Side-chain changes in an antibody Fv modelled against GroES

The target is the co-chaperonin GroES: MAIRFEPLHNMVLIQPQEKQDMSKGGIIIPDAAQEKSQEGLIVAVGPGRLDKDGKREVMSIKVGDKVLFPKFGGVELKSGGIEYIIMPESQIMAKIVG

The starting Fv, with its heavy chain (HC) and light chain (LC) each numbered sequentially, is: VH: QVQLQESGPGLVAPSQSLSITCTVSGFSLTSYTVNWVRQPPGKGLEWLGMILFLGATEYNSALKSRLSISKDNSKSQVFLKMNSLHTDDTARYYCARSVQDAMGYWGQGTTVTVSS VL: DIVLTQSPASLSASVGETVTITCRASGNIKKDLAWYQQKQGKSPQLLVYYASNLFDGVPSRFSGSGSGTQYSLKINSLQPDDFGSYYCQHDQKPPLTFGGGTKLEIK

All structures and binding outcomes described here are computed predictions, and none comes from an experiment.

The first variant combines HC S98H in CDR-H3 with LC D91M in CDR-L3. The serine rests against target E35, while the aspartate forms salt bridges with target K36 and K71 and a backbone hydrogen bond to K71. The pair is predicted to weaken binding greatly, and the starting design remains the incumbent. No reliable bound arrangement emerges. Lost charge pairing and crowding at the serine's position are both plausible causes.

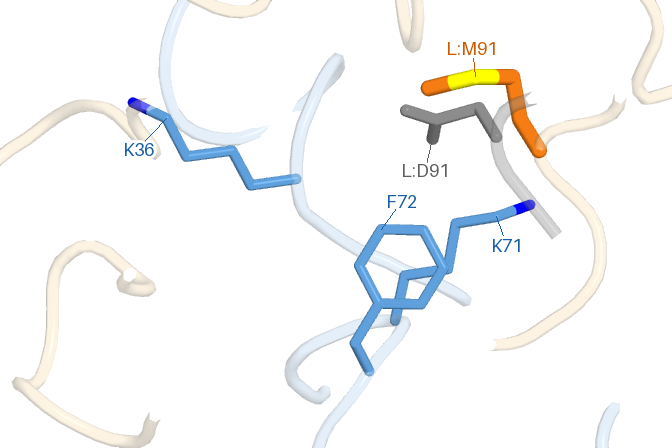
LC D91M is shown with target K36, K71 and F72, with the old side chain in gray, the new one in orange and target residues in blue. Here and below, any dashes link polar atoms that lie close in one sampled model; the text follows the consensus of the predictions, so the two can differ.

The next variant makes HC F53Q and HC L54G in CDR-H2. The phenylalanine only grazes target E35 and M93, and the leucine has no persistent contact. Together the changes are predicted to strengthen binding, and the variant becomes the incumbent. HC Q53 lies against target E35 and hydrogen bonds to its backbone, while HC G54 stays out of contact. An amide probably suits this polar loop better than a phenyl ring, although the glycine may also contribute.

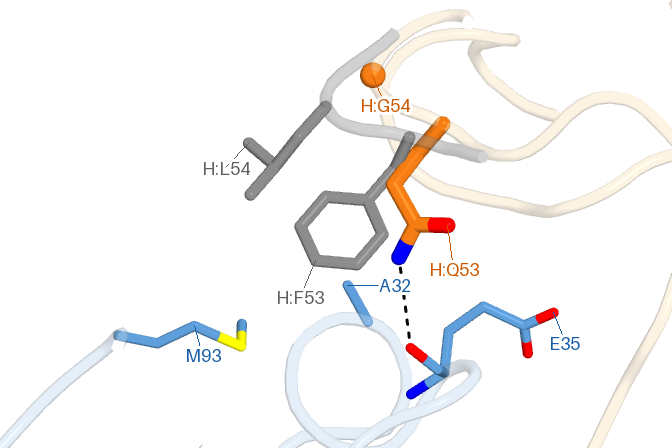
HC F53Q and HC L54G are shown with target A32, E35 and M93.

HC S98L, made alone, replaces a serine that now hydrogen bonds to target E35. Predicted binding weakens sharply, and the Fv can no longer be placed with confidence. Leucine has no hydroxyl to offer the glutamate and may be too large for the space.

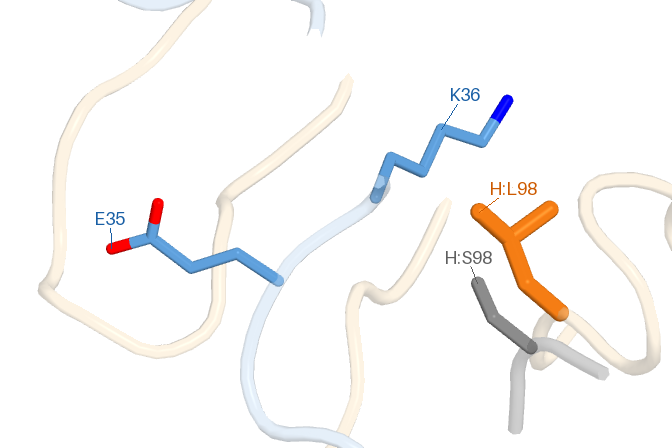
HC S98L is shown beside target E35 and K36.

HC S98W is then paired with HC D101Y, also in CDR-H3. The serine bonds to target E35; the aspartate, though close to the like charge of E35, forms salt bridges with target K19 and K71 and hydrogen bonds to the backbone of K36. This variant is predicted to weaken binding severely. It yields no dependable complex, plausibly because large rings replace short polar groups that complement the target's charges.

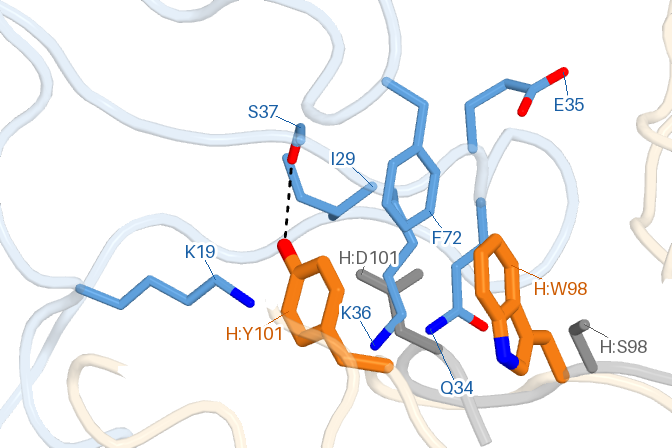
HC S98W and HC D101Y are shown among target residues including K19, E35, K36 and S37.

In CDR-L3, LC D91F replaces the partner of target K36 and K71, and LC Q92M replaces a glutamine that brushes target K71 and F72. A large weakening of binding is predicted. The new contacts cannot be assigned reliably, but removal of the carboxylate between the lysines seems the likelier cause.

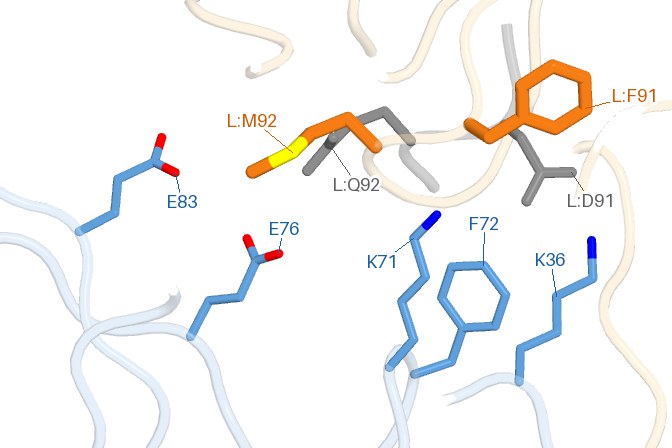
LC D91F and LC Q92M are shown with target K36, K71, F72, E76 and E83.

HC S98Y exchanges the serine bonded to target E35 for a larger residue that also bears a hydroxyl. It is predicted to weaken binding greatly. The tyrosine lies against target K36 and the Fv shifts: HC Q100 gains backbone hydrogen bonds with target Q34 and K36, while HC T33 loses K36 and HC Q53 loses its bond to E35. Taken with the leucine result, this suggests that the position needs a small side chain.

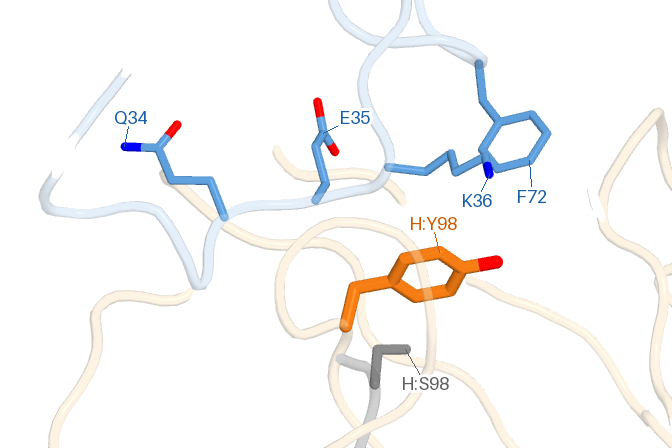
HC S98Y is shown with target Q34, E35, K36 and F72.

The following variant joins HC L52W, at a CDR-H2 leucine touching target K36, with LC Q92L, at the glutamine that skims target K71 and F72. Binding is predicted to weaken. The tryptophan reaches both K36 and F72 and the new leucine scarcely meets F72, while HC Q53 loses its bond to the backbone of target E35. The added nonpolar surface apparently fails to repay the polar interaction lost.

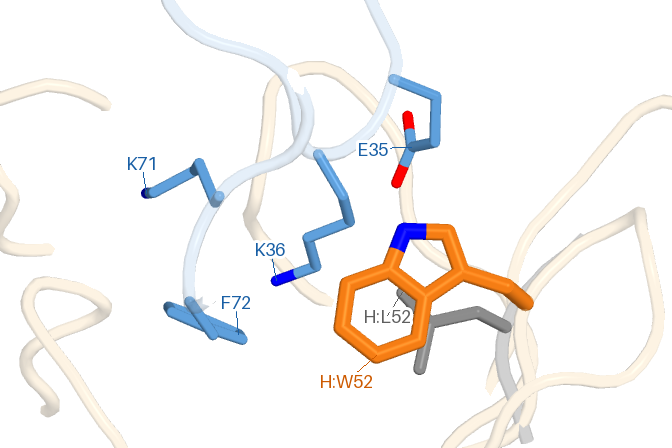
HC L52W is shown with target E35, K36, K71 and F72.

HC M50W enlarges a CDR-H2 residue resting on target F72, and LC D91Y replaces the aspartate bridging target K36 and K71. The combination is predicted to weaken binding by a wide margin. No trustworthy placement is found, and either the added bulk or the missing charge could be responsible.

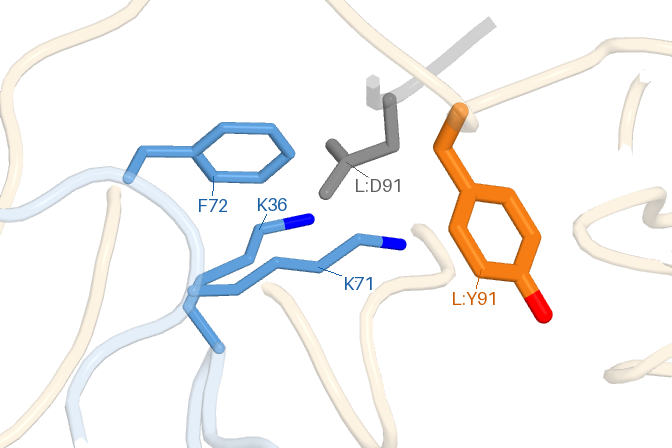
LC D91Y is shown beside target K36, K71 and F72.

In CDR-L1, LC K30Y replaces a lysine that forms a salt bridge with target E83. This single change is predicted to strengthen binding and passes into the incumbent. The tyrosine holds E83 through a hydrogen bond and lays its ring along target P16, Q17 and E18. Nearby, LC K31 gains contact with E18 and LC Q92 bonds to target Q38, although HC Q53 loses its bond to the E35 backbone. The advantage probably comes from covering more surface while retaining a polar partner for the glutamate.

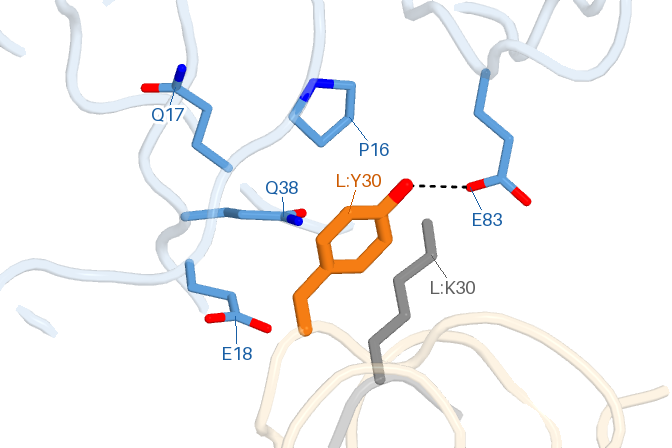
LC K30Y is shown with target P16, Q17, E18, Q38 and E83.

HC T33L in CDR-H1 is next combined with LC D91W. The threonine hydrogen bonds to target E35 and touches K36, and the aspartate pairs with target K36 and K71. The prediction is weaker binding. The leucine still touches K36 and the tryptophan keeps the backbone bond to K71, but the salt bridges at that position disappear. HC S98 also loses its bond to E35, and HC D101 its hold on K36, suggesting that these polar contacts depend on one another.

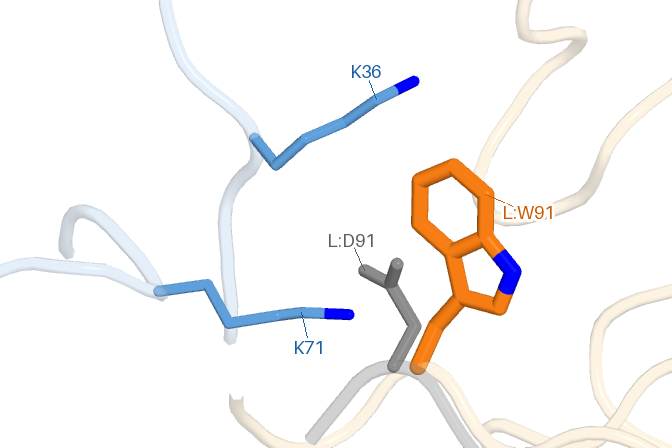
LC D91W is shown with target K36 and K71.

HC S31G alters a CDR-H1 serine at the fringe of target A32, while HC D101E lengthens the aspartate that pairs with target K71, bonds to the K36 backbone and sits near E35. These changes are predicted to weaken binding. The glycine remains marginal; the glutamate bridges both target K19 and K71, but its hydrogen bond moves to the backbone of S37. An added salt bridge may matter less here than the exact position of the carboxylate.

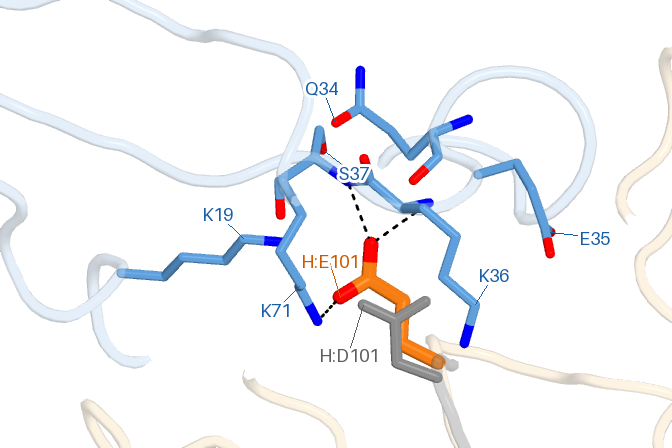
HC D101E is shown among target residues including K19, K36, S37 and K71.

Another variant carries HC Y32K in CDR-H1 and LC K31N in CDR-L1. The tyrosine rests on target A32, and the LC lysine forms a salt bridge with target E18. Modelled binding weakens. HC K32 lies against target E35, and LC N31 touches E18 without pairing charges. The hydrogen bonds from HC S98 to E35 and from LC Y50 to the backbone of target K19 are also lost, so the cost may be spread over both chains.

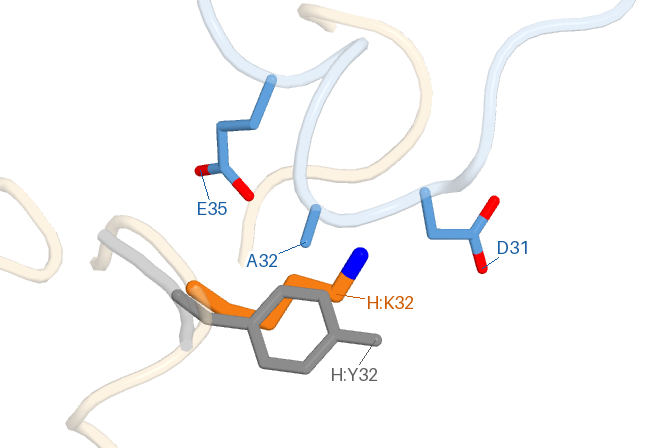
HC Y32K is shown with target D31, A32 and E35.

HC Q100I replaces a CDR-H3 glutamine in light contact with target D31 and E35, and LC D32E extends a CDR-L1 aspartate paired with target K71. The variant is predicted to weaken binding. The isoleucine settles against target D31 and Q34, and the glutamate keeps the salt bridge while pressing against K71. These contacts do not explain the result.

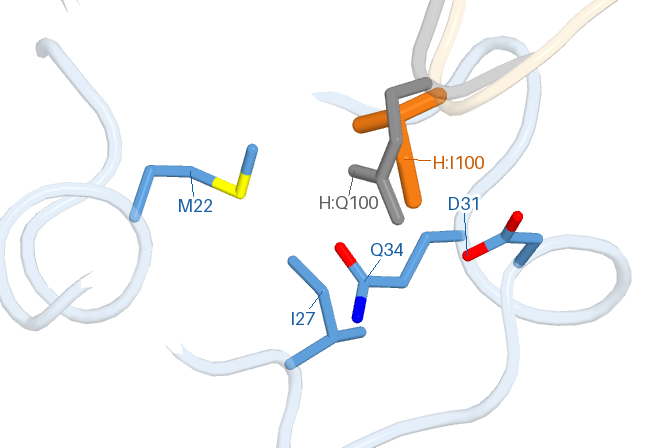
HC Q100I is shown with target M22, I27, D31 and Q34.

HC D101E is then tried with HC S31A, again replacing the aspartate that engages target K71 and K36 and the serine near target A32. Predicted binding is weaker than the incumbent's. The alanine hardly reaches A32, while the glutamate bridges target K19 and K71, bonds to the S37 backbone and leaves K36. As the change common to both variants, the longer acid is the likelier cause, though it is not tested alone.

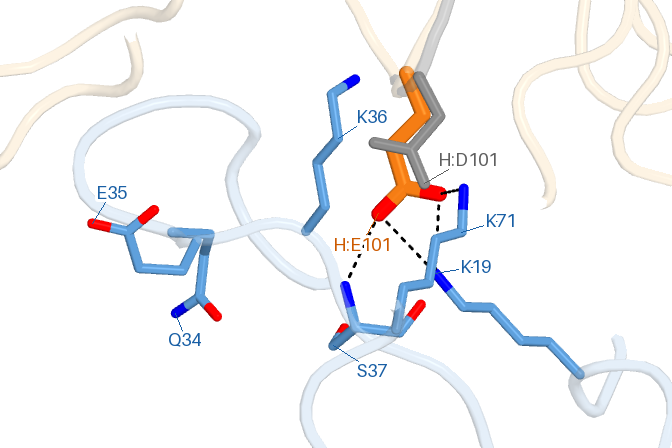
HC D101E is shown with target K19, Q34, E35, K36, S37 and K71.

HC Y32L and LC D32Y replace, respectively, the tyrosine on target A32 and the aspartate paired with target K71. They are predicted to strengthen binding, and both enter the incumbent. HC L32 only grazes target E35, whereas LC Y32 lies against target Q38 and K71 and hydrogen bonds to the S37 backbone. HC V99 and HC D101 gain backbone bonds to E35 as HC T33 loses its own, and LC K31 gives up its salt bridge with target E18. Since LC D91 and HC D101 already pair with K71, a ring may serve it better than another acid, but the contributions of the two changes cannot be separated.

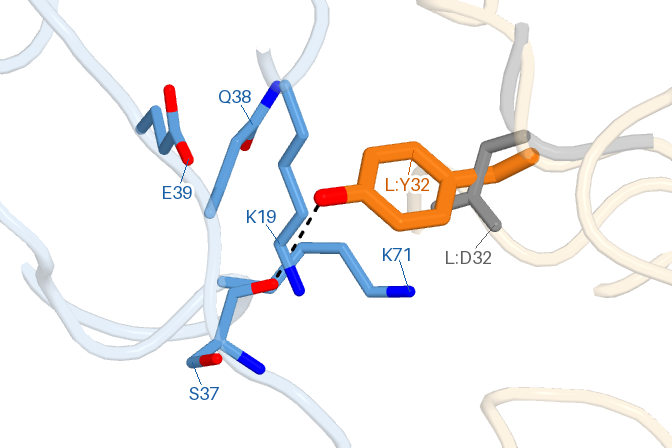
LC D32Y is shown with target K19, S37, Q38, E39 and K71.

LC Y30R and LC Y32N exchange the CDR-L1 tyrosines, the first contacting target P16, Q17, E18 and E83, and the second S37, Q38 and K71. Binding is predicted to weaken greatly. The arginine forms a salt bridge with E83 but otherwise touches only P16, the asparagine hydrogen bonds to K71, and the backbone bonds from HC V99 and HC D101 to target E35 are lost. Polar partners alone seem unable to replace the broad contact of the rings.

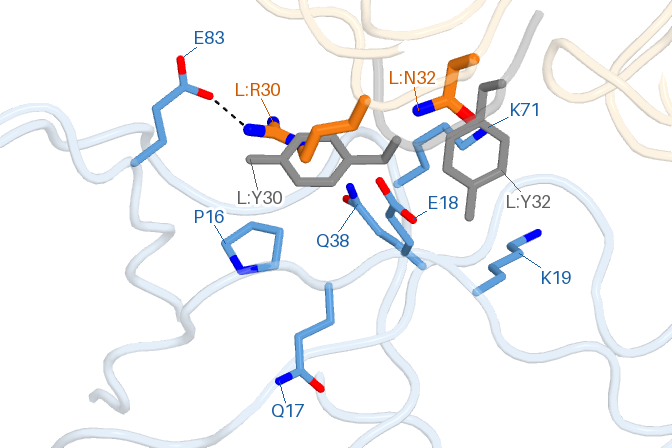
LC Y30R and LC Y32N are shown among target residues including P16, E18, Q38, K71 and E83.

In CDR-H3, HC R97P changes an arginine with no lasting target contact, and HC D101T changes the aspartate that engages target E35, K36 and K71. The pair is predicted to weaken binding severely. The proline makes no steady contact, the threonine merely rests on E35, HC T33 loses K36, and HC V99 loses its bond to E35. Both the missing charge and a loop distorted by proline could contribute.

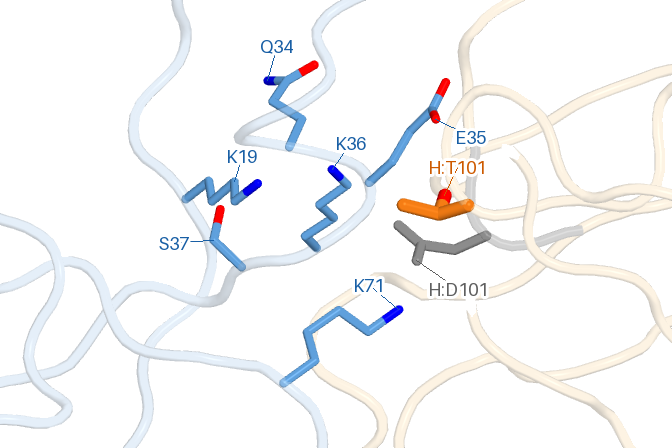
HC D101T is shown among target residues including E35, K36 and K71.

The best design overall carries HC Y32L, F53Q and L54G with LC K30Y and D32Y, and is predicted to bind far more strongly than the starting Fv, through a confidently modelled interface. Its sequence is: VH: QVQLQESGPGLVAPSQSLSITCTVSGFSLTSLTVNWVRQPPGKGLEWLGMILQGGATEYNSALKSRLSISKDNSKSQVFLKMNSLHTDDTARYYCARSVQDAMGYWGQGTTVTVSS VL: DIVLTQSPASLSASVGETVTITCRASGNIYKYLAWYQQKQGKSPQLLVYYASNLFDGVPSRFSGSGSGTQYSLKINSLQPDDFGSYYCQHDQKPPLTFGGGTKLEIK

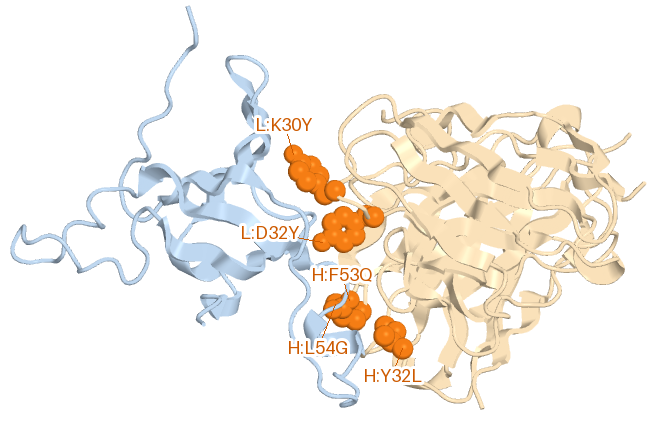
The whole final complex is shown with the target in pale blue, the Fv in pale orange and the side chains that differ from the start as orange spheres.

The predictions favor a binder that meets target K36 and K71 with short acidic side chains at LC 91 and HC 101. Around this charged center they favor tyrosines: at LC 30 to cover target P16 to E18 and bond to E83, and probably at LC 32 to cover Q38 and K71 and bond to the S37 backbone. The CDR-H3 backbone engages target E35, with a small serine preferred at HC 98, while HC T33 rests on target K36 and the nonpolar HC M50, LC P94 and LC L96 meet target F72. Glutamine and glycine at HC 53 and 54 are favored as a pair, although the glutamine's hydrogen bond does not persist.

The predictions disfavor bulk at HC 98 and exchanging the CDR-L1 tyrosines for arginine and asparagine. Every variant that replaces LC D91 or HC D101 also has weaker predicted binding, even with glutamate at HC 101, though each carries a second change. Additional salt bridges are no assurance of a gain, and this target appears to reward well-placed acids flanked by aromatic side chains that can also form hydrogen bonds.